Scientist: The target is a histidine phosphatase family protein from Actinomycetota.

Target sequence: MRTLELRRHAQRDPAADRLSKQGRAQAQSVGATLAGGYSVVFVSPAQRAAETVAWLLRGLGEQLPAHAVVPGLAAEDNDGTPLAMAGVVAALLDAVPEGERGLAISHTPLIERAVLGLTAAEIEPLAECEGVLLSKADDDAAVEVGELRLR

Starting minibinder: SLEELFSFETLNMIVFHLALDIYQGGNPESGIDYLSEKYNISREKAEEIYNKLIERIKELMKEKGKEVFEIDFDEIRKEVREVLKEVLGQ

Structure prediction before any mutation:
Amino acid sequence: MRTLELRRHAQRDPAADRLSKQGRAQAQSVGATLAGGYSVVFVSPAQRAAETVAWLLRGLGEQLPAHAVVPGLAAEDNDGTPLAMAGVVAALLDAVPEGERGLAISHTPLIERAVLGLTAAEIEPLAECEGVLLSKADDDAAVEVGELRLR
Amino acid sequence: SLEELFSFETLNMIVFHLALDIYQGGNPESGIDYLSEKYNISREKAEEIYNKLIERIKELMKEKGKEVFEIDFDEIRKEVREVLKEVLGQ
Repeated sequence: MRTLELRRHAQRDPAADRLSKQGRAQAQSVGATLAGGYSVVFVSPAQRAAETVAWLLRGLGEQLPAHAVVPGLAAEDNDGTPLAMAGVVAALLDAVPEGERGLAISHTPLIERAVLGLTAAEIEPLAECEGVLLSKADDDAAVEVGELRLR
Repeated sequence: SLEELFSFETLNMIVFHLALDIYQGGNPESGIDYLSEKYNISREKAEEIYNKLIERIKELMKEKGKEVFEIDFDEIRKEVREVLKEVLGQ
């Protein structure tokens, strides 16, 4: 069993690629509710995504583990279709070591498109810091998806 | 090509690694590996360059009295570009 927690970044500043003051507080508050224990973190190449990781981990009280910046999480190296986003997310899930947990920060509607591509099912738009938990029992198993709502 | 090596996308990848490592004090292996692969240099040389970049950004933080994520990343990207040009002989 391996899992990938895939979340939308926290509230951004309306004028720049960064979190708003409220977004930083939001990410820290959400972080304090998480189980944590991530062995790997994948972050979209956007400042608001990197800040979300930092404030989530601050709220958790955990240090940043092994990490990578992934252009595909922002659809910078693909067309952002459900098929493309499903491929990106499936590859990241496969990169999580067996028995371990990963964290990924991405954007709406790219996360929702990944879910559509993986499951053929639509989900309601994700609010900031909301996401999905992806899990795979073994290399041959279908990806299972659960929603991570804050309401 | 040199344009690709100093592209906005390449510099952004480097800045994001630097910012995360500075903020959380994590293991810089992924950023060092990125430099080594992108610039086709030894991991040992990539580590030296990465540490120099960390040092330069920390100096910028002191000058501005700001944490790394409070600095405009356009500004951080400019500093990274200048250091890389200097150390890679550009």

Every structure and binding outcome here comes from computed predictions, with nothing measured.

The first mutant is D21N/F69K. Binder Asp21, in helix 2, hydrogen-bonds to target His67. Binder Phe69, in a loop, rests against target Ala50, Glu51 and Ala54 while its backbone hydrogen-bonds to Gln47. What happens?

Colleague: The pair is expected to hurt, and the binder's placement becomes uncertain. Lysine may cover those alanines poorly, but Asp21 also loses its charge, so either could be responsible.

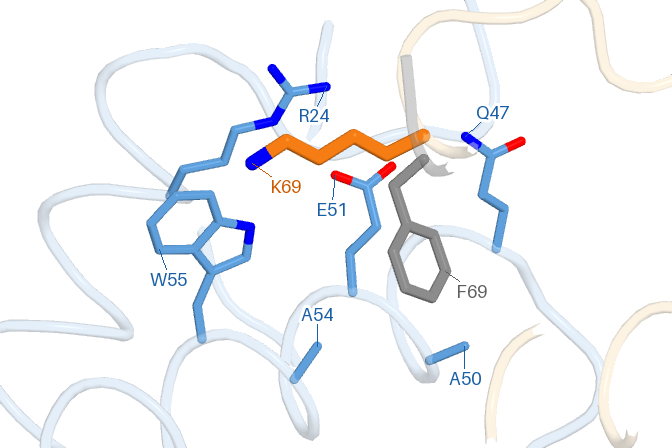
F69K overlaid on the earlier pose near target Gln47, Ala50, Glu51 and Ala54, with the old side chain gray, the new one orange and target residues blue. Here and below, any dashes link polar atoms that lie close in one sampled model; the text follows the consensus of the predictions, so the two can differ.

Scientist: What about H17S/Q24V/F69R? Besides Phe69, it replaces binder His17, which touches target Val69, and binder Gln24, which meets target Leu57 and Leu64.

Colleague: This is expected to hurt too, leaving no reliable docking. Shorter side chains at 17 and 24 may fall short of their hydrophobic partners, though the three effects can't be separated.

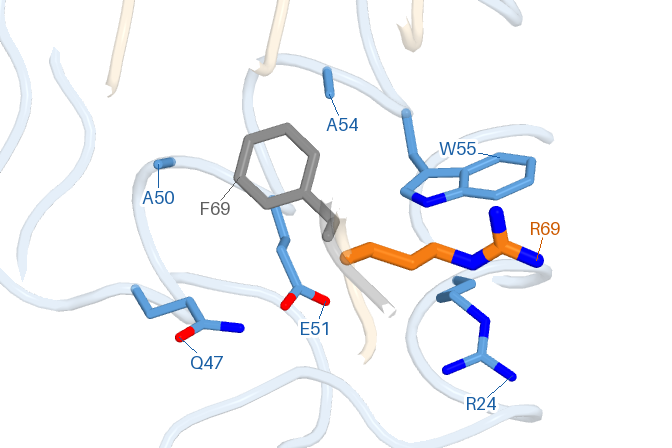
F69R beside target Gln47, Ala50, Glu51 and Ala54.

Scientist: Binder Phe73, in helix 5, leans on target Gln47. How does F73S fare?

Colleague: It should hurt, according to the prediction, which finds no dependable arrangement. Serine may be too small to cover Gln47.

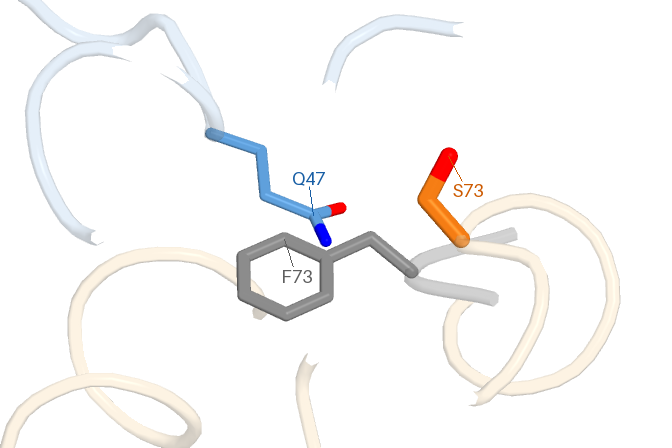
F73S with target Gln47.

Scientist: And E67Q? Binder Glu67 is a loop residue with no consistent target contact.

Colleague: Removing that charge is expected to hurt. The binder no longer settles into a clear position, and the contacts don't explain why.

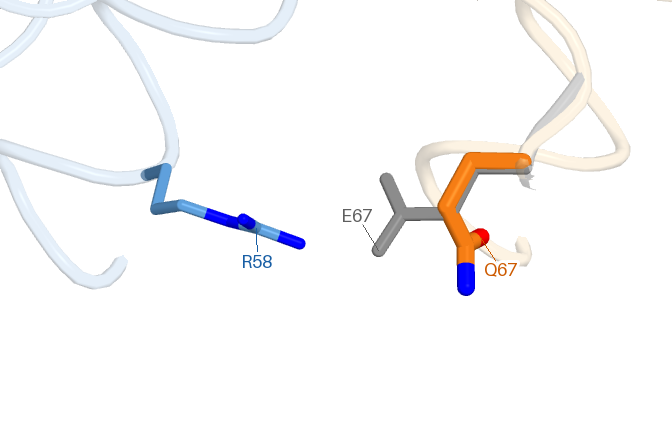
E67Q overlaid on the earlier pose, with target Arg58.

Scientist: Next is L20R/S30Y/F69L. Along with Phe69, it changes binder Leu20, which sits against target Ala50 and Leu64, and binder Ser30 in helix 3, which hydrogen-bonds to target His67, including its backbone.

Colleague: The combination is expected to hurt, with no trustworthy complex. Arginine brings charge to a nonpolar patch and tyrosine may crowd His67, but neither is tested alone.

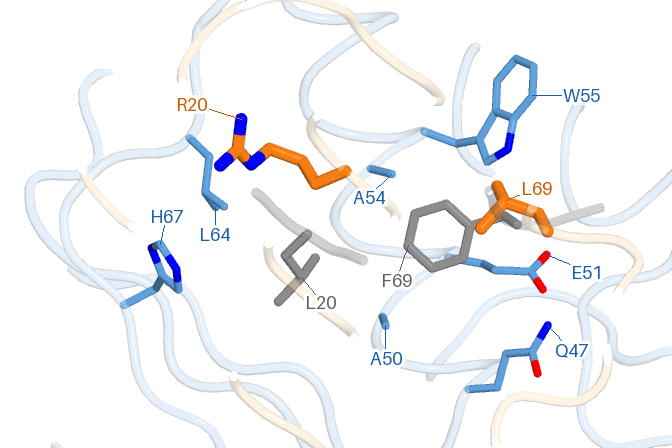
F69L and L20R among target Ala50, Glu51, Ala54, Leu64 and His67.

Scientist: What does L20V/Q24P/G26R do? Binder Leu20 and Gln24 both contact target Leu64, and the binder's loop residue Gly26 just grazes it.

Colleague: I'd expect it to hurt, going by the model, and the docking is unresolved. Proline could distort helix 2, valine shortens a hydrophobic contact, and losing glycine may strain the loop. Any could contribute.

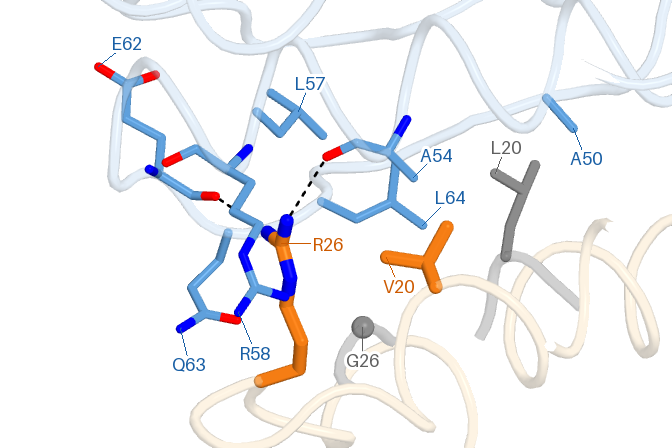
L20V and G26R near target Ala50, Leu57, Arg58 and Leu64.

Scientist: Then E70R/D72W? In the binder's loop, Glu70 brushes target Arg24 and Asp72 brushes target Arg18.

Colleague: These are expected to hurt, and no convincing placement emerges. Losing negative charge near two arginines is a plausible cause, although the original contacts are faint.

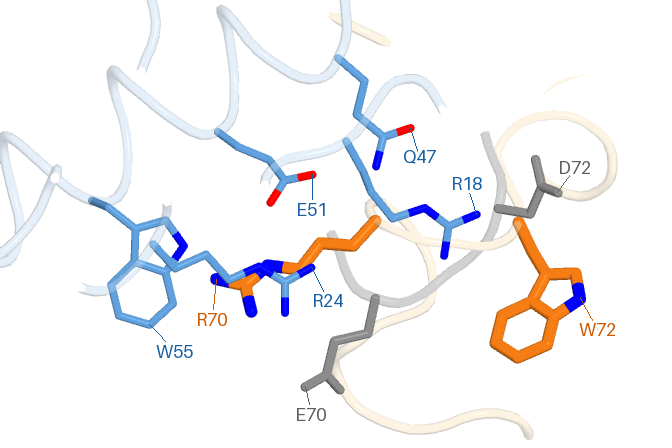
E70R and D72W overlaid on the earlier pose, with target Arg18 and Arg24.

Scientist: Now Y23F/F73T. Binder Tyr23, in helix 2, lies against target Ala54, Trp55 and Arg58 and hydrogen-bonds to that arginine. Binder Phe73 still meets target Gln47.

Colleague: This mutant is expected to help greatly and becomes the best design so far. Binder Phe23 keeps the same neighbors and hydrogen-bonds to Arg58 through its backbone, while Thr73 hydrogen-bonds to Gln47. Elsewhere, binder Phe16 gains contact with target Gln47, and binder Gln24 bonds to target Arg58. The ring at 23 apparently suffices without its hydroxyl, and threonine may supply a bond with more bulk than serine offers. Neither replacement can take sole credit.

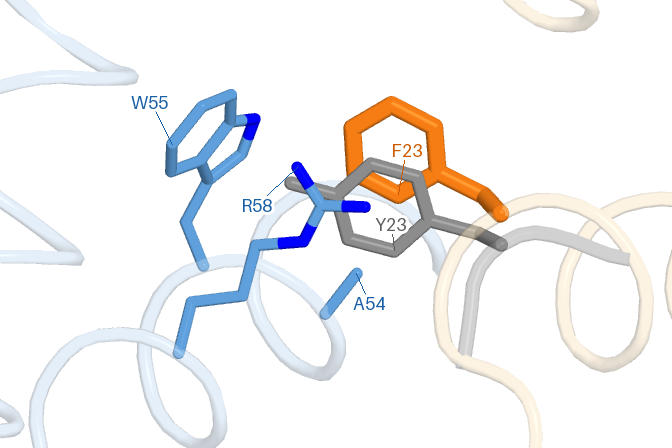
Y23F against target Ala54, Trp55 and Arg58.

Scientist: With both carried forward, binder Asp21 only skims target Leu64 and His67. What about D21A?

Colleague: It's expected to hurt badly. Ala21 keeps just a faint touch on Leu64. Such marginal contacts hardly explain the size of the loss, though the aspartate's charge may matter.

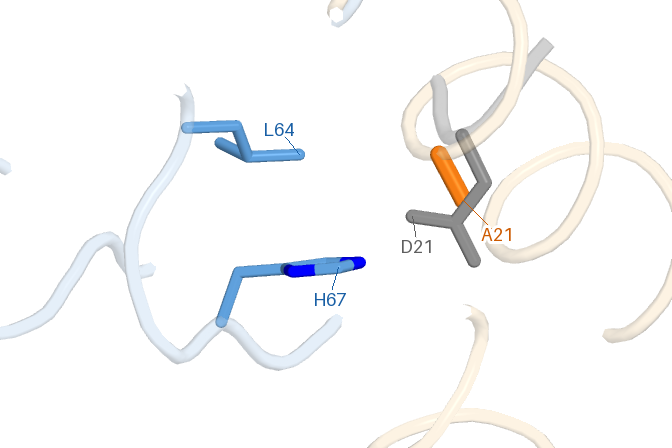
D21A near target Leu64 and His67.

Scientist: And D21E/F23L, changing that same aspartate and the binder ring that covers target Ala54, Trp55 and Arg58?

Colleague: Together they're expected to hurt severely, leaving the binding geometry undetermined. Glutamate keeps the charge but is longer, and leucine lacks a flat face. This pair can't show which matters.

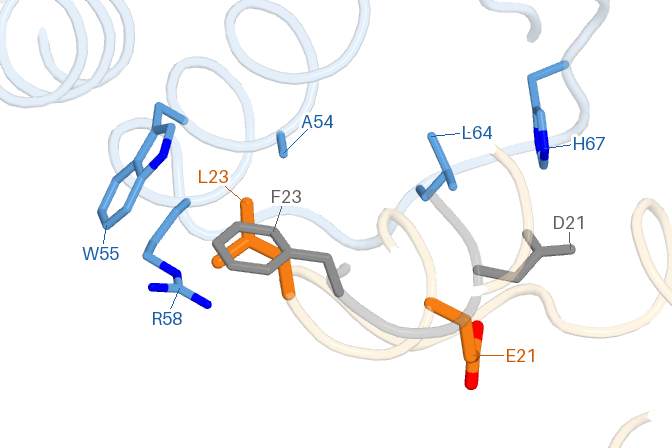
F23L and D21E with target Ala54, Trp55, Arg58, Leu64 and His67.

Scientist: Binder Ser30 nestles against target His67 and hydrogen-bonds to its backbone. What comes of S30K?

Colleague: That one is expected to hurt a great deal, and the model can't place the binder reliably. A close approach to the target's strand probably needs a small side chain, which would also fit the earlier tyrosine result.

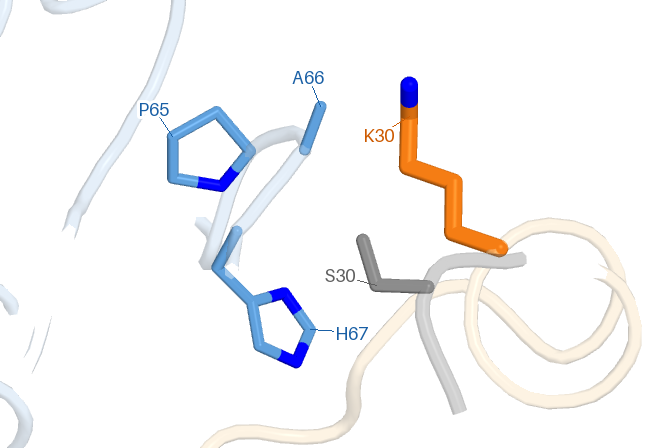
S30K overlaid on the earlier pose beside target Pro65, Ala66 and His67.

Scientist: How about F16K/G25T/S30R? Binder Phe16, in helix 2, contacts target Pro45, Ala46, Gln47 and Val69. Binder Gly25, in the loop, has no lasting partner, and Ser30 meets target His67.

Colleague: The prediction is that it hurts sharply, with no stable docking. Arginine at 30 may repeat lysine's problem, and Lys16 puts charge on a largely nonpolar surface, but the causes are entangled.

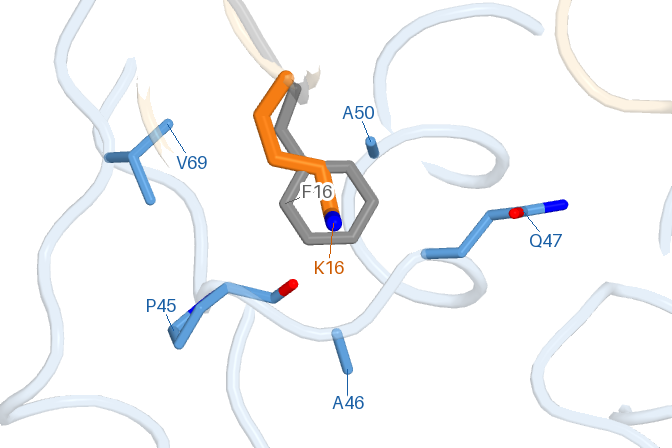
F16K among target Pro45, Ala46, Gln47, Ala50 and Val69.

Scientist: What if F23L comes alone, replacing the binder's ring against target Ala54, Trp55 and Arg58?

Colleague: Alone it's still expected to hurt heavily, and the placement is again uncertain. Tyrosine and phenylalanine both fit here, so the site probably needs a broad aromatic face more than general hydrophobicity. This loss could also account for the D21E/F23L result.

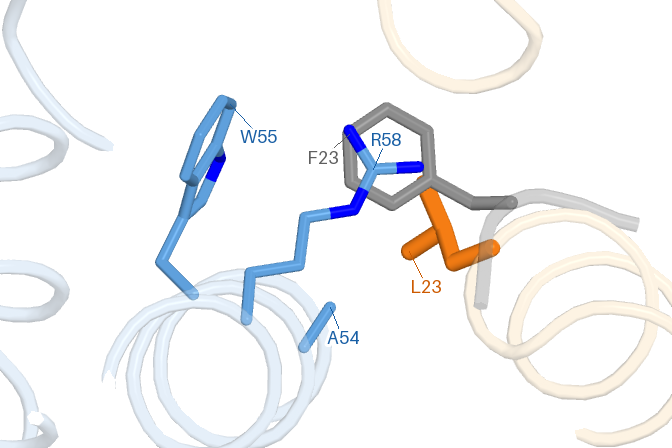
F23L overlaid on the earlier pose, with target Ala54, Trp55 and Arg58.

Scientist: Back at binder Phe16, over target Pro45, Ala46, Gln47 and Val69, what does F16M do?

Colleague: Methionine is expected to help, making this the best design so far. It gives up Ala46 but keeps the other partners. Binder Asn12 gains a hydrogen bond to the backbone of target Pro45, and binder Asn27 reaches target Pro65. A flexible, uncharged side chain may let the helix seat better.

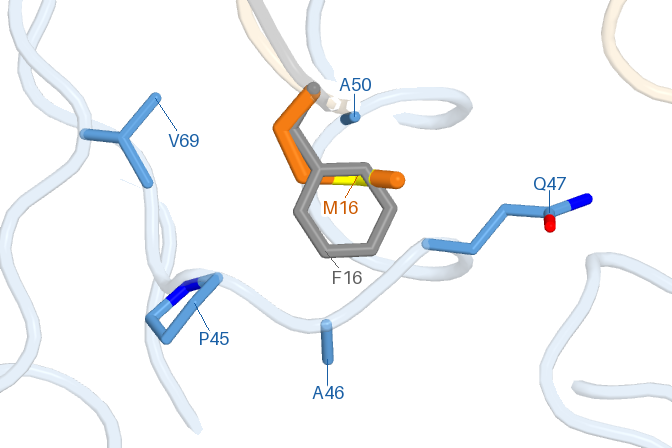
F16M among target Pro45, Ala46, Gln47, Ala50 and Val69.

Scientist: On that design, consider H17Y. Binder His17, in helix 2, touches target Val69.

Colleague: It's expected to help, and it joins the best design so far. Binder Tyr17 lies along target His67, Ala68 and Val69 and hydrogen-bonds to the Val69 backbone. The longer side chain probably suits this strand because it offers both a covering ring and a polar tip.

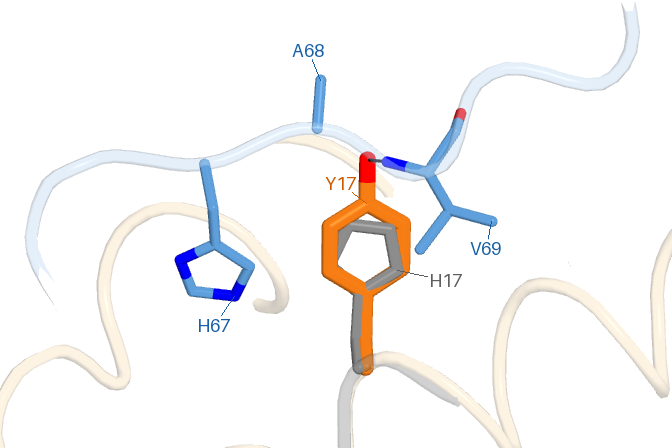
H17Y along target His67, Ala68 and Val69.

Scientist: A helical turn earlier, binder Met13 rests on target Val69 and Pro71. What about M13F?

Colleague: The expected effect is about neutral, so it isn't kept. Binder Phe13 adds target Pro45 to those contacts, while binder Met16 trades target Gln47 for Val43. The extra bulk seems to rearrange the packing without a net gain.

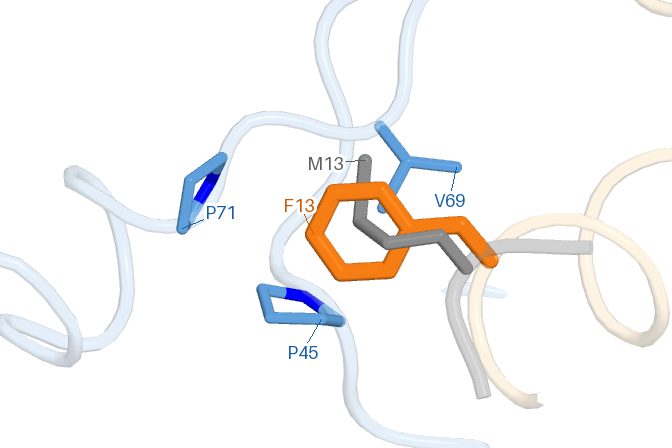
M13F with target Pro45, Val69 and Pro71.

Scientist: And E9S? Binder Glu9, also in helix 2, has no persistent contact with the target.

Colleague: Little difference is expected, and the best design so far stands. Binder Ser9 lightly touches target Glu76, while binder Thr73 loses its hydrogen bond to target Gln47. Position 9 seems too peripheral to matter much by itself.

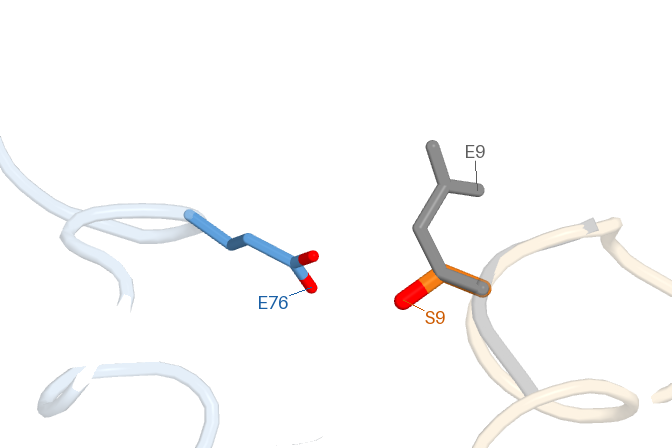
E9S near target Glu76.

Scientist: What about E9S/M13Q/T73M? Binder Glu9 lacks a steady partner, Met13 contacts target Val69 and Pro71, and Thr73 hydrogen-bonds to target Gln47.

Colleague: This set is expected to help, and all three replacements are kept. Binder Ser9 again grazes target Glu76, Gln13 retains methionine's partners, and Met73 lies against Gln47 in place of the hydrogen bond. Since E9S alone changes little, the gain probably involves 13 or 73, but their shares are unknown. Glutamine may suit a partly exposed position, while methionine can cover Gln47.

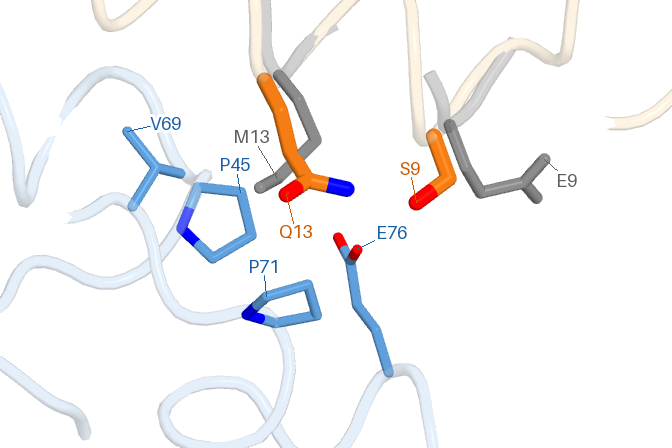
M13Q and E9S with target Pro45, Val69, Pro71 and Glu76.

Scientist: Which design comes out best overall?

Colleague: That last mutant, which carries E9S/M13Q/F16M/H17Y/Y23F/F73M relative to the start. It's predicted to bind far better, with a confidently modelled interface.

Final sequence: SLEELFSFSTLNQIVMYLALDIFQGGNPESGIDYLSEKYNISREKAEEIYNKLIERIKELMKEKGKEVFEIDMDEIRKEVREVLKEVLGQ

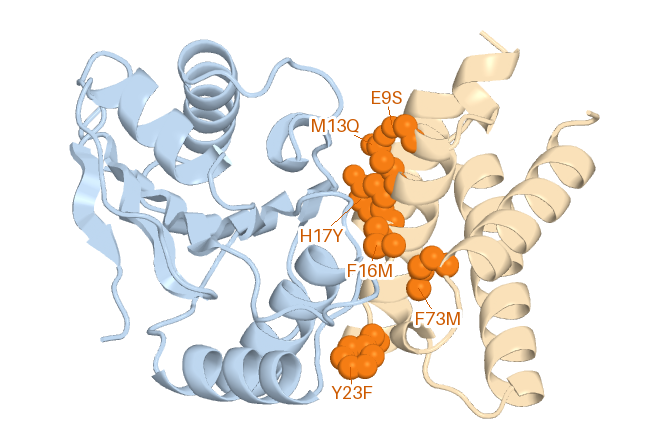
The final complex, with the target pale blue, the binder pale orange and side chains that differ from the start as orange spheres.

Scientist: So what does this target want from a binder?

Colleague: The predictions favor a binder helix that spans the target's Gln47 to Arg58 helix and its His67 to Val69 strand. The clearest preferences in the binder are flexible, nonpolar methionine at 16 against target Pro45 and Val69, tyrosine at 17 along the strand, an aromatic ring at 23 over target Ala54, Trp55 and Arg58, and small, polar serine at 30 beside target His67.

Binder Leu20 covers target Ala50 and Val53, Gln24 reaches target Leu57, Arg58 and Leu64, and Phe69 lies on the target's helix. All look worth keeping, though they're only ever replaced in combinations. Binder Asn12 and Asn27 add hydrogen bonds to the target's backbone. Position 13 tolerates methionine, phenylalanine or glutamine, and 73 accommodates phenylalanine, threonine or methionine against target Gln47.

The predictions argue against leucine at binder position 23, long side chains at 30, serine at 73, and probably positive charges on the nonpolar patches. They also favor keeping binder Asp21 and Glu67, and less certainly Glu70 and Asp72, even though these acidic residues make little direct contact.